Biochemist: What surface does the binder cover on this UVR domain-containing protein from Stephania yunnanensis?

The target sequence is: MVFFNSYQTLDPIDPSPTSTSTPLDENDERIDGLVAESVSSEEEFEGIRGGVMEKIGRIRGAVSEVSKLRKEVARNRRKAVETVNLSAVKYREFEEELEEACEAEDFETADRVSERLSEVEKERRSL

The starting 64-residue minibinder is: MSFEEVNELFREVLKPLIAAQRKGEKPSPELRRAFRELYREFRRSIRFFIYYDLLGDDDDDDDQ

Predicted structure:
């Protein structure tokens, strides 16, 4: 089967590593570098160090942003869990009240409980 | 059916039951059956809010 052969040789390995078809740019820079390397070796070294420090700064910034996002997500998750726990307790209390009211045929109480359940559900949805 | 829809139906059935209770009358057997059926659905909705909507909350996540 010819199909699977072609898809298999390309896919698992990163089928287009030659995507870096910008070698034309590298050509120009290499020719220039021969002269610069002999004359501005200290300047080239300082440029490399500056580039590394800049990349370190960007990585730190990205890590800081991810850390802030993780803290925000954790905080929102804790708030959601707390809200769920409060709602679950309320729903269970309402269910018990409703069952007792229905057993006693206390329909006014059942109506009041049902109204409060509606309010709790509205509040939960707005979260 | 949604919790709000069940809640509304539940309360609509409660209105004539409350009126009968205030008159000292017994509700009709049909009304009592309707009330019992909607109460069961109401309880089921509450359990969904506790277990499915609040915990994992894919409303229709590929259950059967």
């Amino acid at each position: 089967m010819v199909f699977f052969n072609s898809y298999q040789t390309l896919d698992p390995i990163d089928p287009s590593p030659t995507s870096t078809s910008t070698p034309l740019d590298e050509n120009d820079e290499r020719i220039d570098g021969l002269v610069a390397e002999s004359v501005s070796s200290e300047e080239e070294f300082e440029g490399i160090r500056g580039g590394v420090m800049e990349k370190i700064g960007r990585i730190r910034g990205a890590v800081s942003e991810v850390s802030k996002l993780r803290k925000e997500v954790a905080r929102n998750r804790r708030k959601a869990v707390e809200t769920v726990n409060l709602s679950a307790v309320k729903y269970r209390e309402f269910e018990e009240e409703l069952e007792e009211a229905c057993e006693a045929e206390d329909f006014e109480t059942a109506d009041r409980v049902s109204e409060r359940l509606s309010e709790v559900e509205k509040e939960r949805r707005s979260l | 059916m949604s919790f709000e829809e069940v809640n509304e139906l539940f309360r609509e059935v409660l209105k004539p039951l409350i009126a009968a209770q205030r008159k000292g009358e017994k509700p009709s057997p049909e009304l009592r059956r309707a009330f019992r059926e909607l109460y069961r659905e109401f309880r089921r909705s509450i359990r969904f809010f506790i277990y499915y909507d609040l915990l994992g909350d894919d409303d229709d996540d590929d259950d059967q």

Structural biologist: Its two helices cover a helical face where the target's L98, C102, F107 and L117 form a nonpolar strip, flanked by Y91 and many charged residues. All structures and effects here are computed, with no laboratory measurement behind them. Each mutant changes the binder and is compared with the incumbent, the best design so far.

Biochemist: What does F3H do?

Structural biologist: Predicted binding is much stronger, making this the incumbent. F3 rested against the target's L117 and E121, whereas histidine only grazes those and Y91. Contacts elsewhere shift both ways, leaving the gain without a clear explanation.

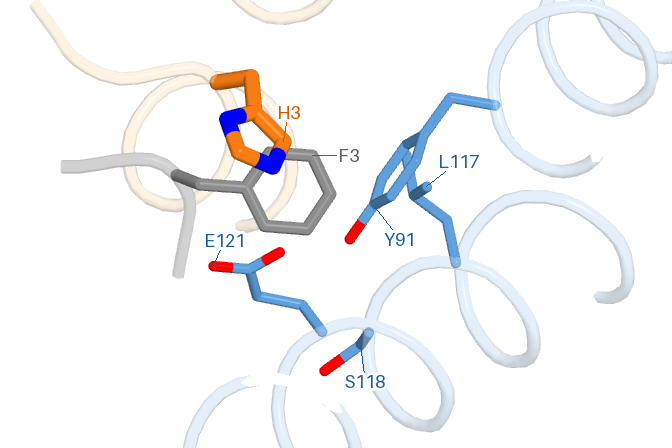
F3H near the target's Y91, L117 and E121, with the old side chain gray, the new one orange and target residues blue. In every panel, a dashed line is a polar contact in that particular model; a bond that most other predictions lack is treated as absent in the text.

Biochemist: And Y39F with D59P?

Structural biologist: Predicted binding is essentially unchanged, so the incumbent stays. Phenylalanine covers the target's L98, E99 and C102 just as tyrosine did. Position 59, in the binder's tail, has no lasting contact either way.

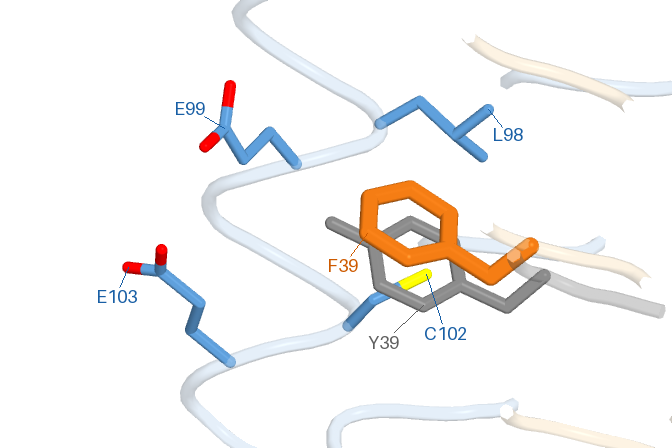
Y39F beside the target's L98, E99 and C102.

Biochemist: How does I50N fare?

Structural biologist: It is strongly disfavored by the calculation. Isoleucine lay against the target's Y91 and R92, while asparagine finds no stable partner. An aromatic ring and the hydrocarbon stem of arginine probably suit a nonpolar neighbor better than a small amide.

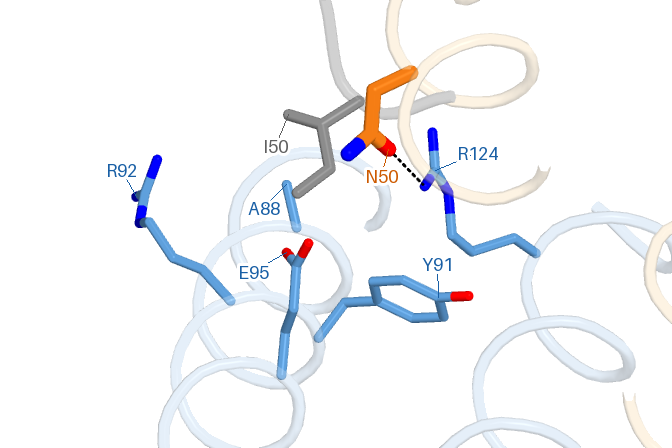
I50N near the target's A88, Y91 and R92.

Biochemist: What about N7Q, L17W and F49W together?

Structural biologist: Predicted binding is far weaker, and the binder cannot be placed reliably. N7 had hydrogen-bonded to the target's S114, L17 touched F107, and F49 met Y91 and R124. All three replacements add bulk, so crowding is plausible, but none can be singled out.

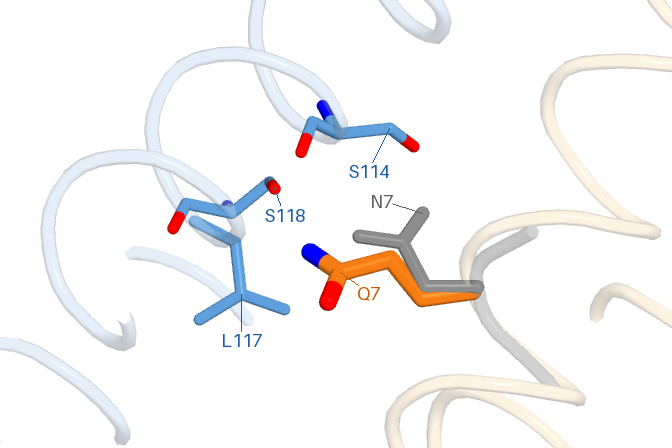
N7Q, laid onto the incumbent's pose, near the target's S114, L117 and S118.

Biochemist: And E4Q, I18F and I50M?

Structural biologist: This mutant is predicted to diminish binding sharply, and its position on the target is uncertain. It removes E4's salt bridge to the target's R125, and alters the side chains that met F107, E108 and D111 from position 18 and Y91 and R92 from position 50. Any of these could matter.

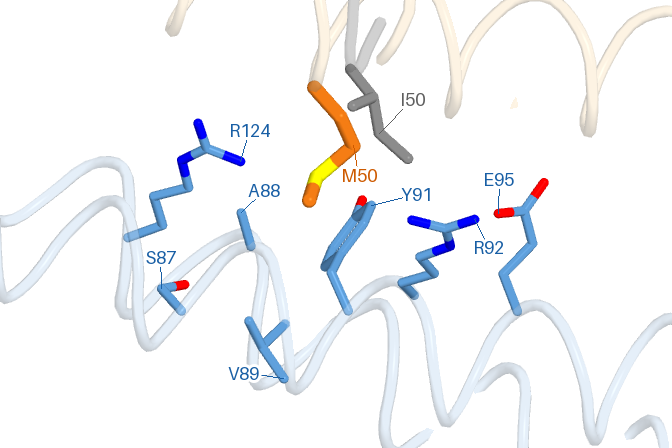
I50M near the target's A88, Y91 and R92.

Biochemist: What does Y39F do alone?

Structural biologist: The calculation shows no real preference, and the incumbent stands. The ring still meets the target's L98, E99 and C102, suggesting that tyrosine's hydroxyl adds little.

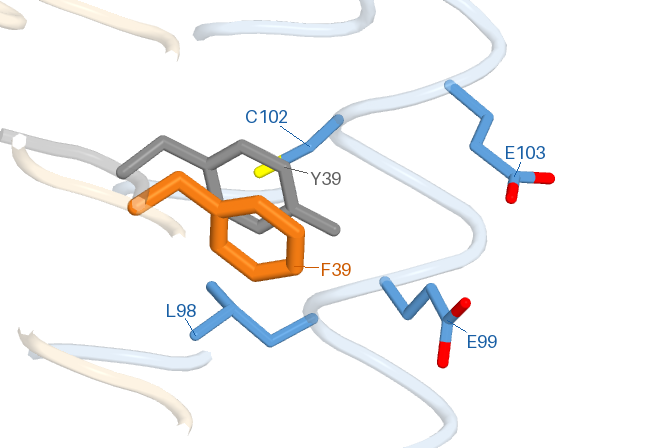
Y39F alongside the target's L98, E99, C102 and E103.

Biochemist: How about E4F with F49V?

Structural biologist: Predicted binding is improved, and both replacements carry forward. E4 paired with the target's R125 but sat close to the like-charged E121. Phenylalanine lies against E121, K122 and R125, perhaps using their hydrocarbon stems while avoiding that repulsion. Valine at 49 keeps the target's Y91 and releases R124, which forms a salt bridge with the binder's D53. Neither replacement can take the credit alone.

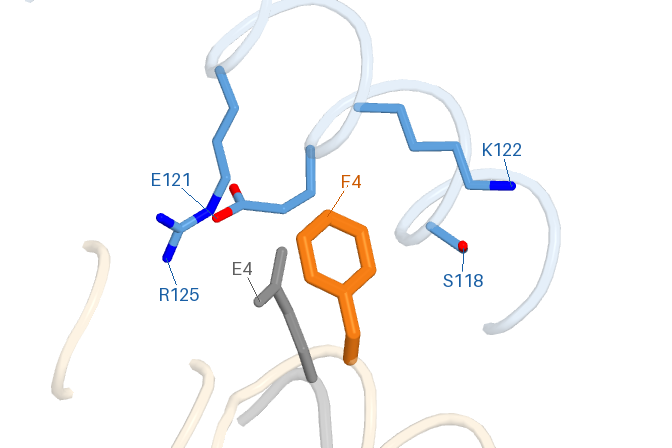
E4F among the target's E121, K122 and R125.

Biochemist: What happens with F10W and F35Y?

Structural biologist: The calculation heavily disfavors the pair. F10 sat on the target's L98; tryptophan instead touches C102 and hydrogen-bonds to S114. Tyrosine at 35 retains C102 and F107, while the binder's F4 loses E121 and R125. Extra bulk and polarity in the nonpolar strip may unsettle the fit, though either replacement could be responsible.

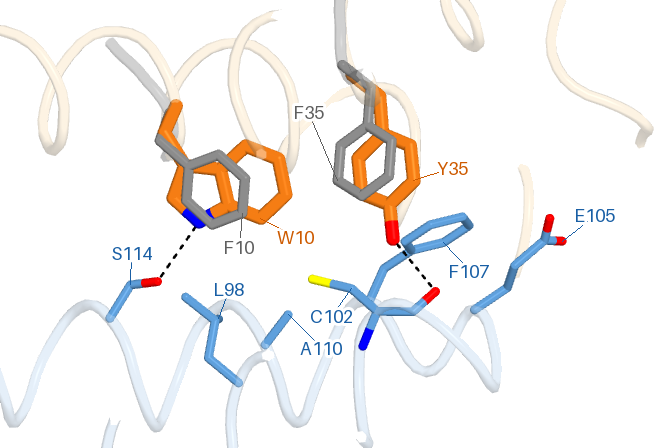
F10W and F35Y near the target's L98, C102, F107 and S114.

Biochemist: And I46V?

Structural biologist: Predicted binding is reduced. Isoleucine pressed against the target's L117, but valine, one carbon smaller, only brushes it, Y91 and E95. The binder's R47 also loses its packing with E95. The shorter side chain probably leaves this spot underfilled.

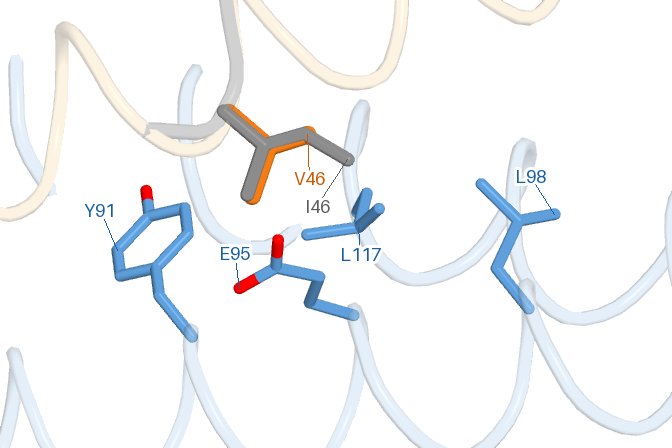
I46V near the target's Y91, E95 and L117.

Biochemist: What about D62E?

Structural biologist: It leaves predicted binding about the same and is set aside. Both side chains are acidic, and neither holds onto the target from this tail position.

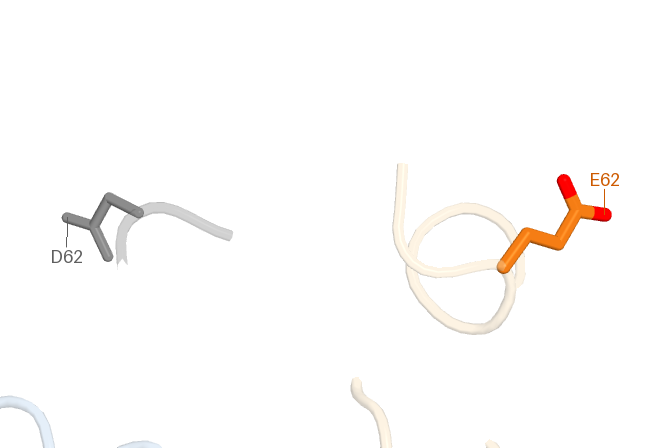
D62E, with the old binder laid onto the new pose and no target residue close enough to draw.

Biochemist: How do F4W, F10Y and D57Y fare?

Structural biologist: Predicted binding is greatly reduced, with no trustworthy placement. F4 had covered the target's E121, K122 and R125, F10 touched L98, and D57 had no regular partner. Both mutants that alter F10 fare badly, hinting that it tolerates little change, but neither isolates it.

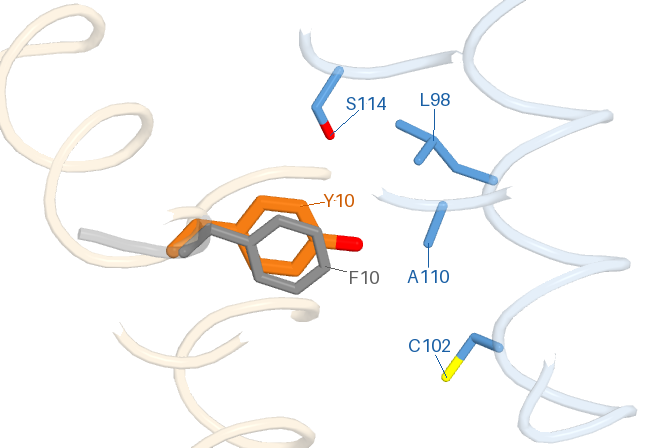
F10Y near the target's L98, C102 and S114.

Biochemist: And D59P by itself?

Structural biologist: Predicted binding holds level, so the incumbent remains. Aspartate only skimmed the target's R77, and losing so faint a contact with proline appears to cost nothing.

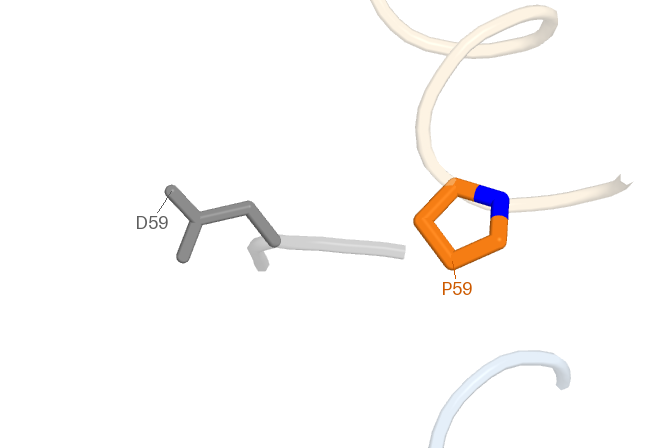
D59P, with the old binder laid onto the new pose and no target residue near enough to show.

Biochemist: What do F4D, L17D and I18R do?

Structural biologist: Together they are predicted to diminish binding severely, and no dependable pose emerges. L17 and I18 had covered the target's F107, a poor partner for aspartate in particular, and D4 would put negative charge back near E121. Swapping three nonpolar side chains for charged ones plausibly explains the loss, though their shares are unknown.

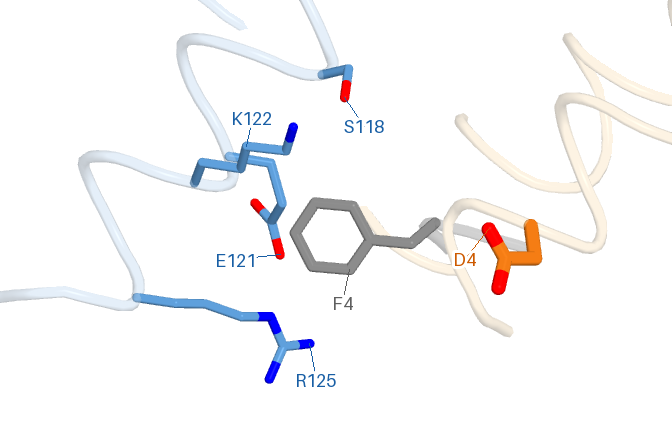
F4D, laid onto the incumbent's pose, near the target's E121, K122 and R125.

Biochemist: And I46M with D58F?

Structural biologist: Predicted binding is weaker. Methionine keeps isoleucine's contact with the target's L117 and adds E95 and L98, while phenylalanine settles on V81, which D58 hardly reached. However, the binder's F4 loses K122 and its F42 loses S114. Isoleucine's branched shape may fit better, but the tail replacement could also contribute.

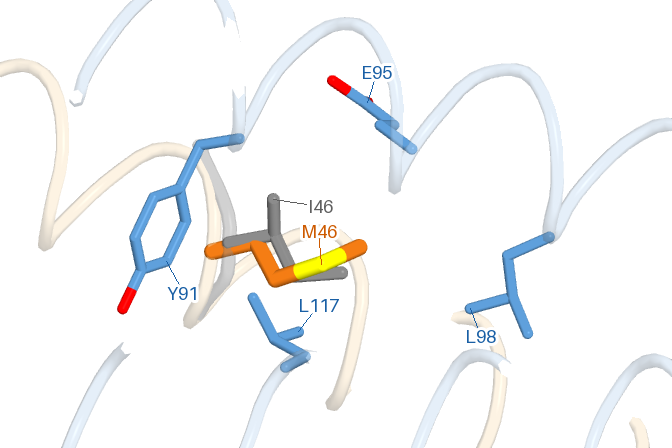
I46M near the target's E95, L98 and L117.

Biochemist: What about H3F, K26R and D62E?

Structural biologist: The combination is favored by the calculation and becomes the incumbent. Phenylalanine meets the target's L117 and E121, as histidine did in the previous incumbent, and loop positions 26 and 62 have no steady partners. D62E was neutral alone, but H3F and K26R are not separated. Since F3H helped earlier, the preference at position 3 may depend on its neighbors, now including F4. The contacts don't settle it.

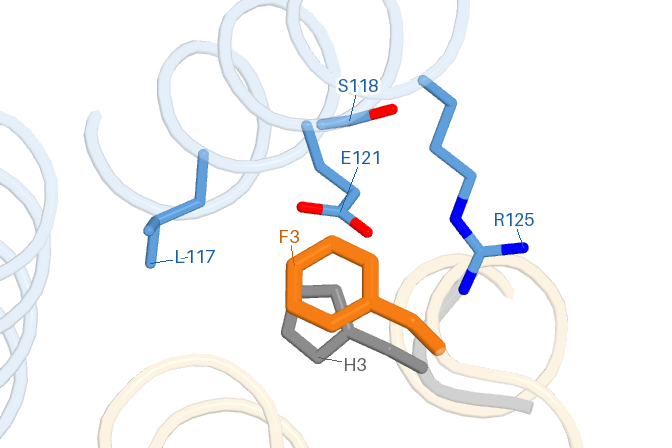
H3F beside the target's L117 and E121.

Biochemist: And Y39F, D53L and D57G?

Structural biologist: Predicted binding is about unchanged, so these are not kept. Leucine trades D53's salt bridge with the target's R124, and its proximity to the like-charged E121, for packing against V84, S87, A88, Y91 and R124. The binder's L54 and L55 lose contacts nearby, so gains and losses may cancel. F39 retains the target's L98 and C102 and adds E99, while position 57 remains unengaged.

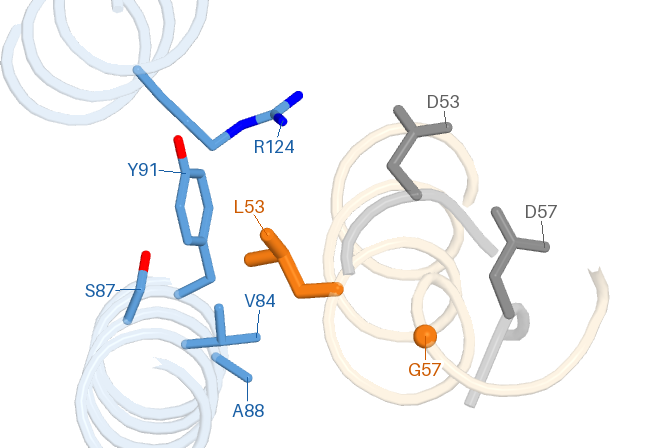
D53L and D57G, with the old binder laid onto the new pose, and the target's V84, S87, A88, Y91 and R124.

Biochemist: Which design comes out best overall?

Structural biologist: The one carrying E4F, K26R, F49V and D62E, with position 3 back to phenylalanine. Its predicted binding is far stronger than the start's, and its interface is modelled with confidence.

Its sequence is: MSFFEVNELFREVLKPLIAAQRKGERPSPELRRAFRELYREFRRSIRFVIYYDLLGDDDDDEDQ

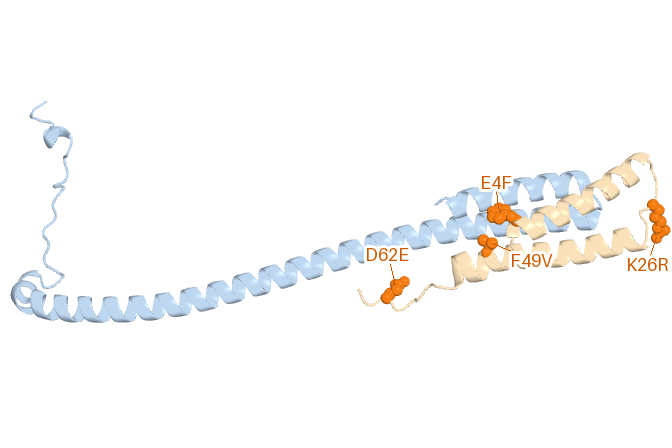
The final complex, with the target pale blue, the binder pale orange and side chains that differ from the start as orange spheres.

Biochemist: So what does this target want from a binder?

Structural biologist: The predictions favor nonpolar cover for the target's L98, C102, F107 and L117, supplied by the binder's F3, F10, L14, L17, I18, F35, F42 and I46, with either tyrosine or phenylalanine at 39. They favor isoleucine at 46 and 50, the latter against the target's Y91 and R92, and the pairing of F4 with the smaller V49.

Around that core, the binder's N7 hydrogen-bonds to the target's S114, and its R11, R22 and R47 pair with D111, E108 and E95, though their individual value is untested. The tail offers little.

The predictions argue against shrinking position 46 or putting a small polar residue at 50. Less certainly, because these replacements come in groups, they discourage bulkier or more polar rings at 10 and 35, and charges at 4, 17 and 18.